The target is a bacterial cytoplasmic protein, or possibly one domain of it: MQTPNTEKSPVELAAQDLFDFAVDREDIKAVLAALHPNAQTPRHTLEYELAILKIISVGWSLAYFLEHSPHKAALAENFWDGVREFSQTVSTTSGLMTGQNIDYFQILKDRLNTYVGAMNEKTDATEPAAVIGPEFARTCGNADDVFTVMTGARLFIATIGSVKSYLEEVKLR

The starting binder is a nanobody (VHH): QVQLVESGGGLVQAGGSLRLSCAASGSIRYIIARGWYRQAPGKQRELVAAIILYGEPHYADSVKGRFTLSRDNAKNTVYLQMNSLKPEDTAVYYCNVVTSGTYWGQGTQVTVSS

Computed backbone of the complex, before any changes:
Amino acid sequence: MQTPNTEKSPVELAAQDLFDFAVDREDIKAVLAALHPNAQTPRHTLEYELAILKIISVGWSLAYFLEHSPHKAALAENFWDGVREFSQTVSTTSGLMTGQNIDYFQILKDRLNTYVGAMNEKTDATEPAAVIGPEFARTCGNADDVFTVMTGARLFIATIGSVKSYLEEVKLR
Amino acid sequence: QVQLVESGGGLVQAGGSLRLSCAASGSIRYIIARGWYRQAPGKQRELVAAIILYGEPHYADSVKGRFTLSRDNAKNTVYLQMNSLKPEDTAVYYCNVVTSGTYWGQGTQVTVSS
Repeated sequence: MQTPNTEKSPVELAAQDLFDFAVDREDIKAVLAALHPNAQTPRHTLEYELAILKIISVGWSLAYFLEHSPHKAALAENFWDGVREFSQTVSTTSGLMTGQNIDYFQILKDRLNTYVGAMNEKTDATEPAAVIGPEFARTCGNADDVFTVMTGARLFIATIGSVKSYLEEVKLR
Repeated sequence: QVQLVESGGGLVQAGGSLRLSCAASGSIRYIIARGWYRQAPGKQRELVAAIILYGEPHYADSVKGRFTLSRDNAKNTVYLQMNSLKPEDTAVYYCNVVTSGTYWGQGTQVTVSS
């Protein structure tokens, strides 16, 4: 008689770690602590859009760094399932507390399409951050604010670097 | 394990001001929502103000324009600035934080005398 295996697989554990990282607010706090005082984007807008950008950057990084990995599909599926569950909790909490429902997962999907679309239109871009920074600033409503551009670029660079290091550490790349 | 410490309540005359604070400590990786509820004697607990994730503050109609919810993310603290206080604002005020679980402060009494 075979007992059920209750342990999570390496892929499931990695997806949990990546989800926990994606929603962790410490990187956002650090980026905003370094924000130039002349930045024109309100702090609450930056916080909102940076939180979204971080989740998307993790998801994008998985597709990018695992392009040739047999783990790509399973890890991405488990990661986005975690994000969907988190988004449902956000939507439910908003409805219960304020009476206003938000579809947070749809917001994430729309932003993903925006950032991926921008990346695709710069077919010979050598630096993904050079695409993401300006697109982040446009999303914040301040496309010409260099400090907002730099803030988005800094978070993206830090995020993809952390994901790359993590995937190498857990040998899923 | 999240712990919430409320402060700033007390007795104030109508028209006066108070500032409530709620400091969160413990293992907090993310915060889905945070804000303030209040409960007057014989009444149900009602939302006063809340922030969902990093969005704009939401206020109950009865406090709009008089109360301001703000935050200091470095200290994991939210503040409720209460101006132009009325006797109807008399209640126990509870800090609420939603993460992977739901956490409540012990409550702080606000009493507004006429």

Residues are numbered sequentially along each chain, not by an antibody scheme. The site is mostly helical. A largely nonpolar stretch from target Phe86 to Thr98 meets the binder's CDR loops and its framework residues Tyr37 and Leu47. A more polar region, including target Asp24, Arg25, His44 and Glu47, meets binder residues such as Arg29, Tyr54, Glu56 and Arg71.

Nothing here is measured; every structure and outcome is predicted. Each variant changes a binder residue and is compared with the reference, the best design so far, beginning with the starting nanobody.

## Leu53Gly in CDR2

Does Leu53Gly help or hurt? It hurts predicted binding badly. Binder Leu53 rests against target Val90 and Tyr104, whereas the glycine variant cannot be placed reliably on the target. Glycine removes the side chain and loosens the backbone, and either effect could be responsible.

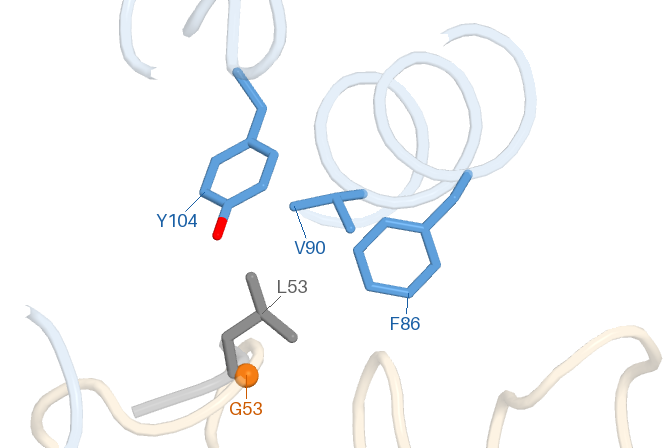
Leu53Gly is shown with the old side chain in gray, the new residue in orange, and target Phe86, Val90 and Tyr104 in blue. Each close-up shows one of several predicted models, with close polar atoms joined by dashes; the text counts only contacts that most of the models share.

## Ala50Thr in CDR2

Would you keep the Ala50Thr variant or drop it? Drop it; modelled binding suffers greatly. Binder Ala50 only grazes target Met97, and with threonine no convincing complex emerges. A larger, branched side chain may not fit here.

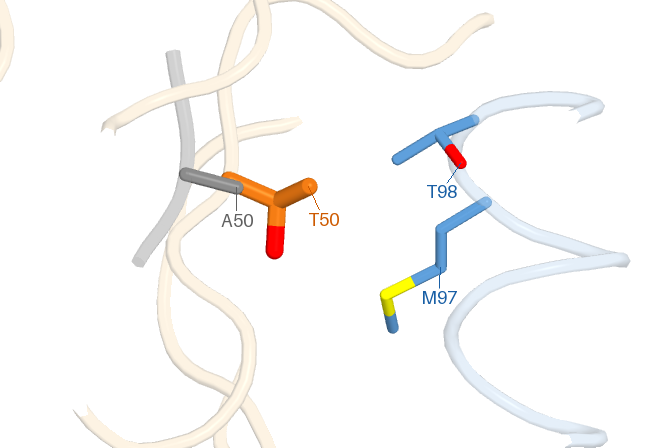
Ala50Thr is shown beside target Met97 and Thr98.

## Ile28Tyr in CDR1

Does Ile28Tyr cost us anything in binding? Yes, a loss is predicted. Binder Ile28 brushes target Arg25, while tyrosine finds no lasting contact. Next door, binder Arg29 loses its packing against target Asp24 and its backbone hydrogen bond to target Arg25, suggesting that the bulky ring disturbs the loop.

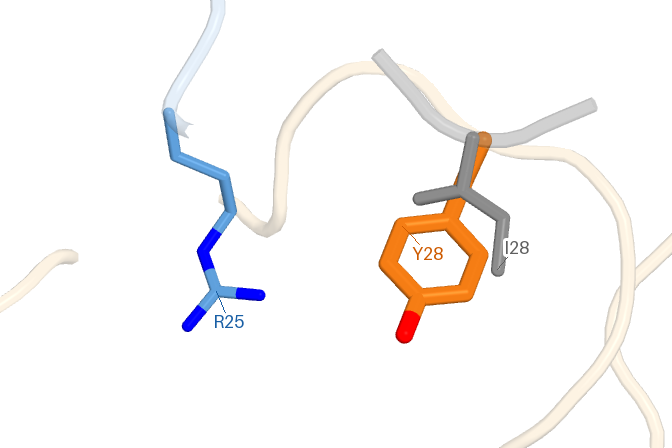
Ile28Tyr is shown with target Arg25.

## Tyr30Met in CDR1

What's the binding outcome of Tyr30Met? No meaningful shift is predicted, so the reference keeps tyrosine. Both side chains lie against target Val23 and Phe86, and nonpolar methionine seems an adequate substitute for the ring. Some packing disappears elsewhere without an evident net cost, including binder Ile32 against target Phe86 and binder Val98 against target Thr93.

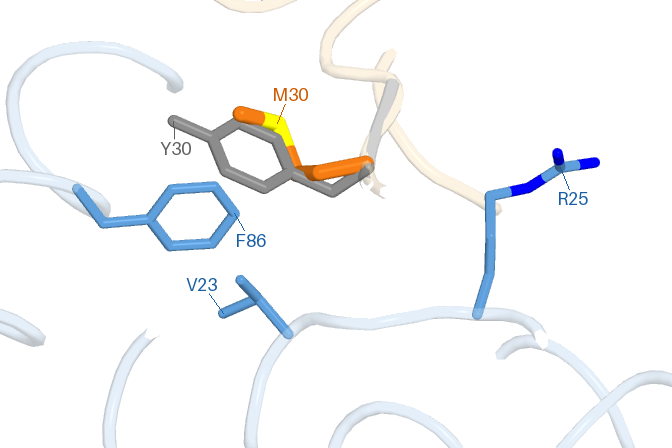
Tyr30Met is shown with target Val23, Arg25 and Phe86.

## Tyr30His in CDR1

Is the Tyr30His variant going to bind the target worse? Yes, it is expected to. Histidine still touches target Val23 and adds a hydrogen bond to target Asp20, but lets go of target Phe86. Binder Arg29 also moves its salt bridge from target Asp24 to Asp20. The new polar contacts apparently do not repay what is lost.

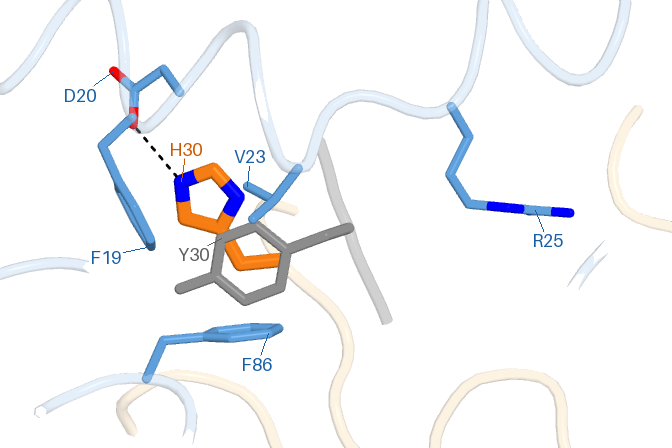
Tyr30His is shown with target Asp20, Val23 and Phe86.

## Tyr54Phe in CDR2

Does Tyr54Phe help or hurt? It hurts computed binding. Phenylalanine keeps tyrosine's contacts with target Glu47, Tyr48 and Ala51 and also reaches target Arg25, while binder Arg29 stops packing against target Asp24. The missing hydroxyl appears to matter, though the contacts do not clearly show why.

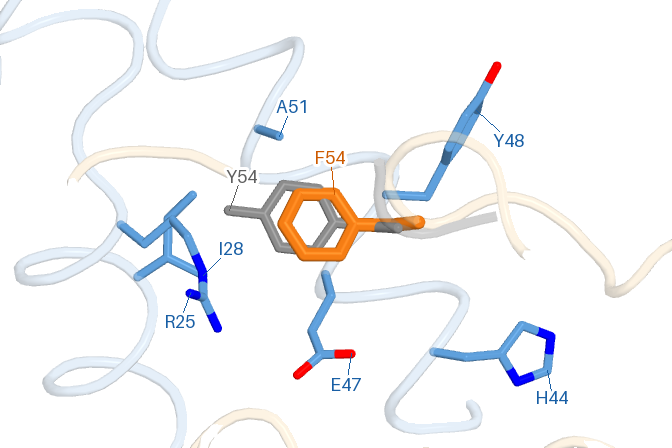
Tyr54Phe is shown among target Arg25, Glu47, Tyr48 and Ala51.

## Tyr30Gln in CDR1

Would you keep the Tyr30Gln variant or drop it? Drop it; predicted binding suffers. Glutamine retains tyrosine's contact with target Val23 but not with target Phe86, probably because a polar amide suits that aromatic surface less well. Binder Arg29 also loses its packing against target Asp24 and its backbone bond to target Arg25.

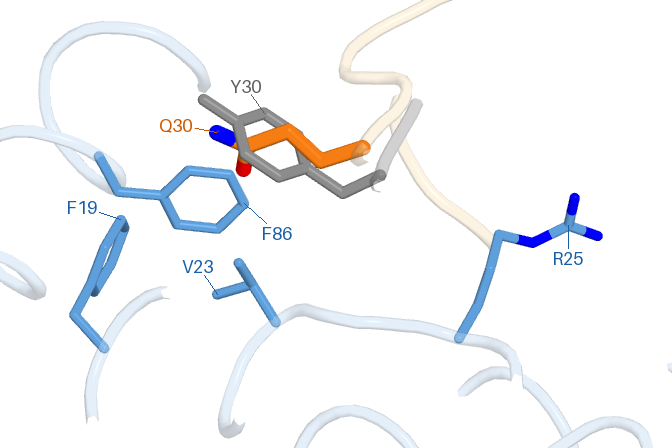
Tyr30Gln is shown near target Phe19, Val23 and Phe86.

## Glu56Asn in CDR2

Does Glu56Asn cost us anything in binding? No cost; modelled binding holds, and the reference stays as it is. Binder Glu56 forms a hydrogen bond with target His44, which the shorter asparagine hardly reaches. That bond seems to add little, as is common when water can satisfy the same groups.

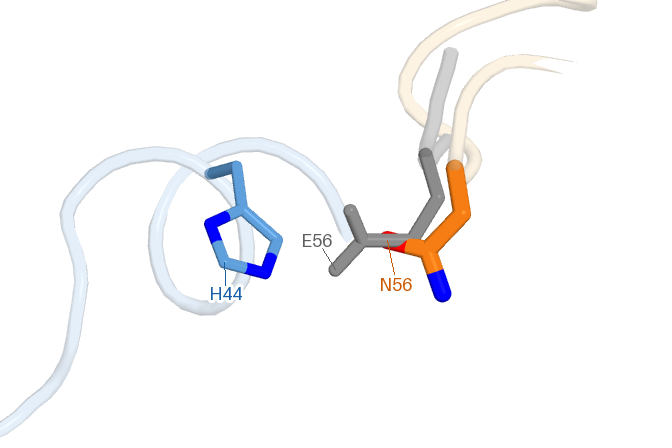
Glu56Asn is shown beside target His44.

## Arg29Ser in CDR1

What's the binding outcome of Arg29Ser? A predicted reduction. Binder Arg29 lies against target Asp20 and Asp24, forms a salt bridge with the latter, and shares a backbone hydrogen bond with target Arg25. Serine only skims target Val23 and Asp24, and binder Ile52 loses contact with target Thr98. The loop has probably lost an anchor.

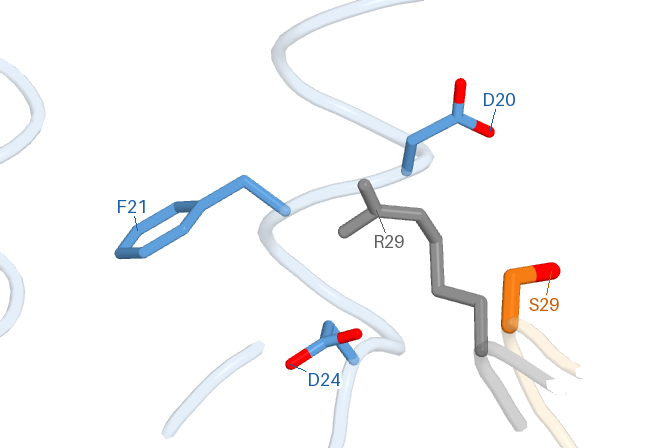
Arg29Ser is shown with target Asp20, Phe21 and Asp24.

## Ile31Arg in CDR1

Is the Ile31Arg variant going to bind the target worse? Yes, far worse in the prediction. Binder Ile31 makes light contact with target Arg25, and the variant has no dependable bound arrangement. Placing one long, positive side chain beside another plausibly causes repulsion or crowding.

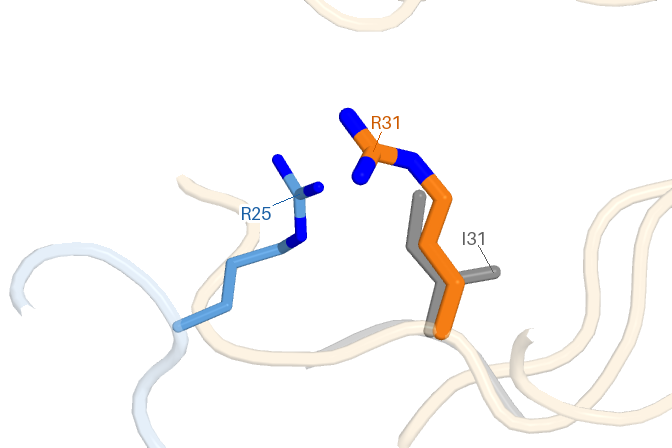
Ile31Arg is shown beside target Arg25.

## Tyr30Arg in CDR1

Does Tyr30Arg help or hurt? It hurts predicted binding. Arginine contacts target Phe19 and Val23 and forms a salt bridge with target Asp20, but gives up target Phe86. Binder Leu47 gains contact with target Thr98, while binder Arg29 loses its packing and backbone bond. Histidine, glutamine and arginine all leave target Phe86 and fare worse, whereas methionine stays and holds level, so that contact probably matters.

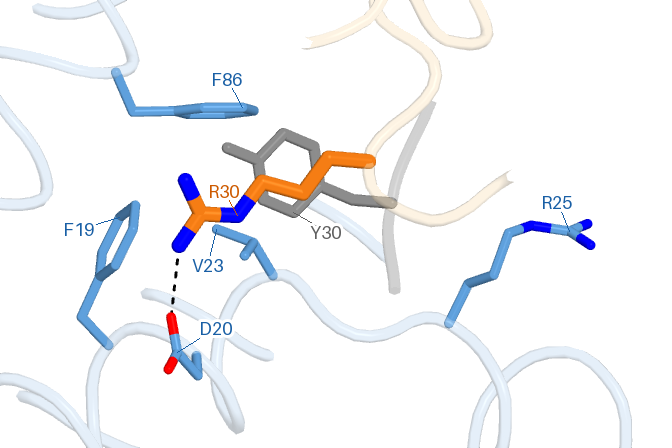
Tyr30Arg is shown with target Phe19, Asp20, Val23 and Phe86.

## Arg29Asp in CDR1

Would you keep the Arg29Asp variant or drop it? Drop it; computed binding suffers severely. Arginine's packing, salt bridge and backbone bond vanish, and aspartate makes no stable contact, although binder Tyr54 picks up target Arg25. Repulsion from target Asp20 and Asp24 would explain why a negative side chain fares worse than neutral serine.

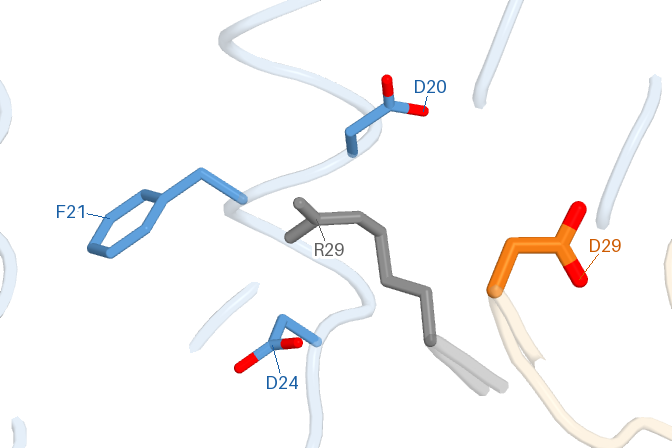
Arg29Asp is shown with target Asp20, Phe21 and Asp24.

## Ile52Leu in CDR2

Does Ile52Leu cost us anything in binding? Yes, the predicted loss is large. Binder Ile52 nestles against target Ser94, Met97 and Thr98, but the leucine variant yields no trustworthy placement. The two side chains are isomers that branch at different points, so shape probably counts here as well as hydrophobicity.

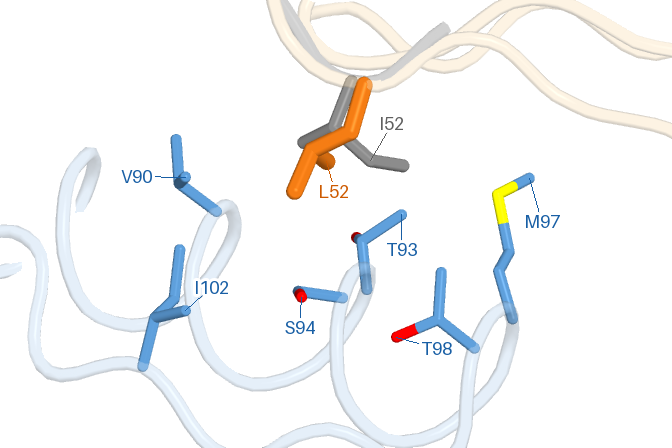
Ile52Leu is shown among target Ser94, Met97, Thr98 and Ile102.

## Asn96Leu in CDR3

What's the binding outcome of Asn96Leu? A predicted improvement, and this variant becomes the reference. Binder Asn96 scarcely meets target Met97, whereas leucine packs against it, although binder Ile52 gives up its own contact with that methionine. Exchanging a polar amide for a similarly sized hydrocarbon likely gives the nonpolar target side chain a more suitable neighbor.

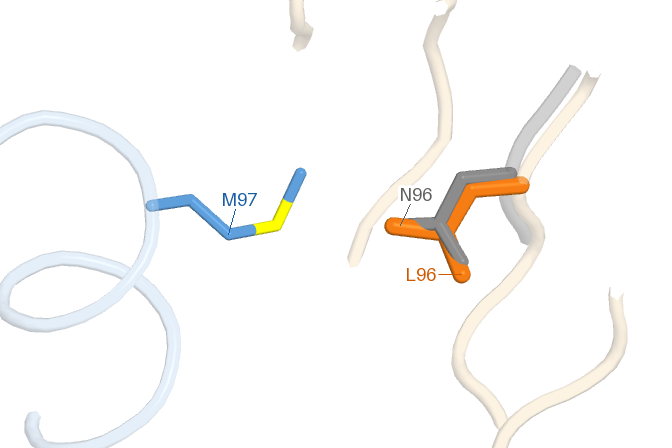
Asn96Leu is shown beside target Met97.

## Leu53Met in CDR2

Is the Leu53Met variant going to bind the target worse? No, it is predicted to bind better, and it becomes the reference, carrying Asn96Leu forward. Methionine preserves leucine's contacts with target Val90 and Tyr104 and extends to target Phe86. Its longer, flexible chain seems to fill this nonpolar space more fully, consistent with the heavy penalty for glycine.

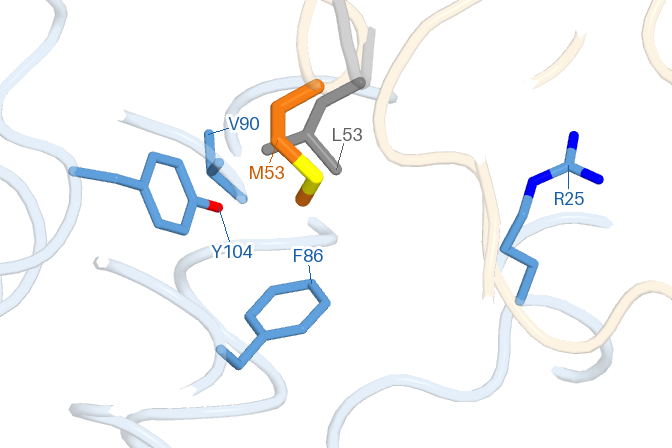
Leu53Met is shown with target Phe86, Val90 and Tyr104.

## Arg29Ser revisited

Does Arg29Ser help or hurt when added to Asn96Leu/Leu53Met? Neither, in the prediction, so arginine stays. In this reference, binder Arg29 touches target Asp24 but has no salt bridge to lose. Serine gives up that packing yet now preserves the backbone bond to target Arg25. These differences may explain why a change that harms the starting design is tolerated here.

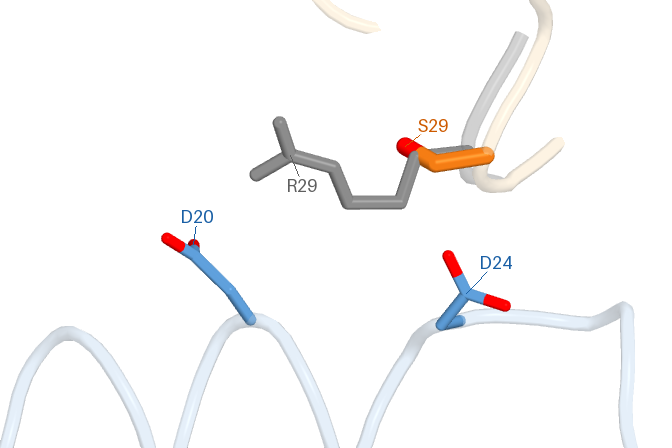
Arg29Ser is shown with target Asp20 and Asp24.

## Ile32Thr in CDR1

Would you keep the Ile32Thr variant or drop it? Drop it; modelled binding suffers. Binder Ile32 spans target Phe86, Thr89, Val90 and Thr93, of which threonine reaches only Val90 and Thr93. Binder Arg29 also slips off target Asp24. The smaller, more polar side chain seems to cover too little of the helix face.

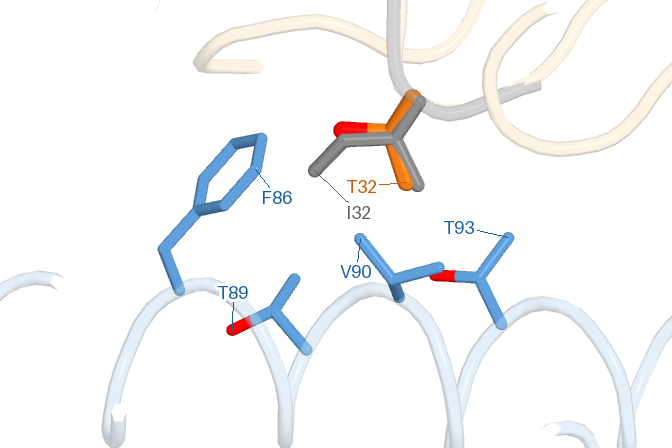
Ile32Thr is shown against target Phe86, Thr89, Val90 and Thr93.

## Tyr54Arg in CDR2

Does Tyr54Arg cost us anything in binding? Yes, a great deal is predicted to be lost. Arginine retains contact with target Glu47 but abandons target Tyr48 and Ala51, and binder Ile52 loses target Ile102. Both the new arginine and binder Arg34 now lie close to target Arg25, so repulsion probably compounds the loss of ring packing.

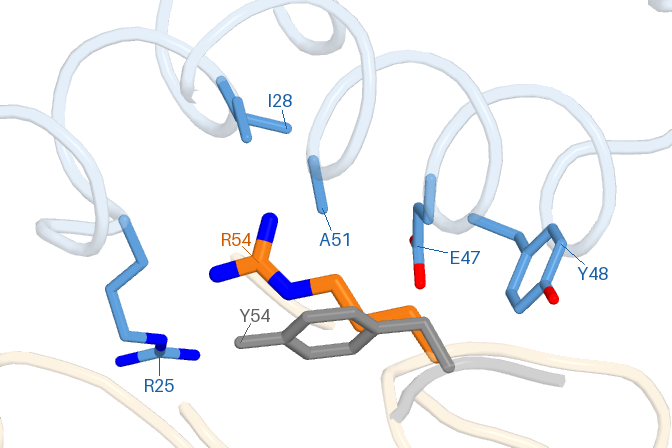
Tyr54Arg is shown among target Arg25, Glu47, Tyr48 and Ala51.

## The resulting design

The best design overall is Asn96Leu/Leu53Met, with a confidently modelled interface and far better predicted binding than the start.

Its sequence is: QVQLVESGGGLVQAGGSLRLSCAASGSIRYIIARGWYRQAPGKQRELVAAIIMYGEPHYADSVKGRFTLSRDNAKNTVYLQMNSLKPEDTAVYYCLVVTSGTYWGQGTQVTVSS

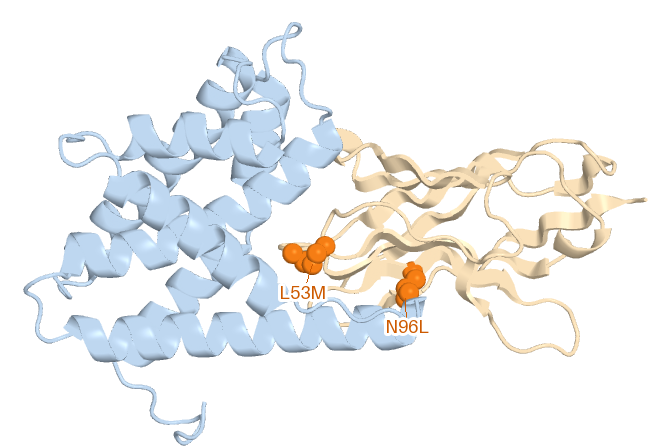
The whole complex is shown with the target in pale blue, the binder in pale orange and the Asn96Leu/Leu53Met side chains as orange spheres.

## What does this target want from a binder?

The predictions favor well-fitted nonpolar side chains around target Phe86, Val90 and Met97. On the binder, that means methionine at 53, leucine at 96, isoleucine at 32 and 52, and tyrosine or methionine at 30. Binder Ala33, Tyr37 and Leu47 also surround target Met97, and binder Arg71 and Asn73 make polar contacts with target Glu47, though no variant tests them.

In the more polar region, the predictions favor tyrosine at binder position 54 and a CDR1 backbone that keeps its hydrogen bond to target Arg25. Arginine at binder position 29 does this in both backgrounds, serine only in the later one. The hydrogen bond from binder Glu56 appears dispensable.

They disfavor positive charge near target Arg25 at binder positions 31 and 54, and negative charge near target Asp20 and Asp24 at binder position 29. Elsewhere on the binder, they argue against histidine, glutamine or arginine at 30, threonine at 32, glycine at 53, and the bulkier residues tried at 28 and 50. Even conservative changes deserve caution, since Ile52Leu and Tyr54Phe both reduce predicted binding.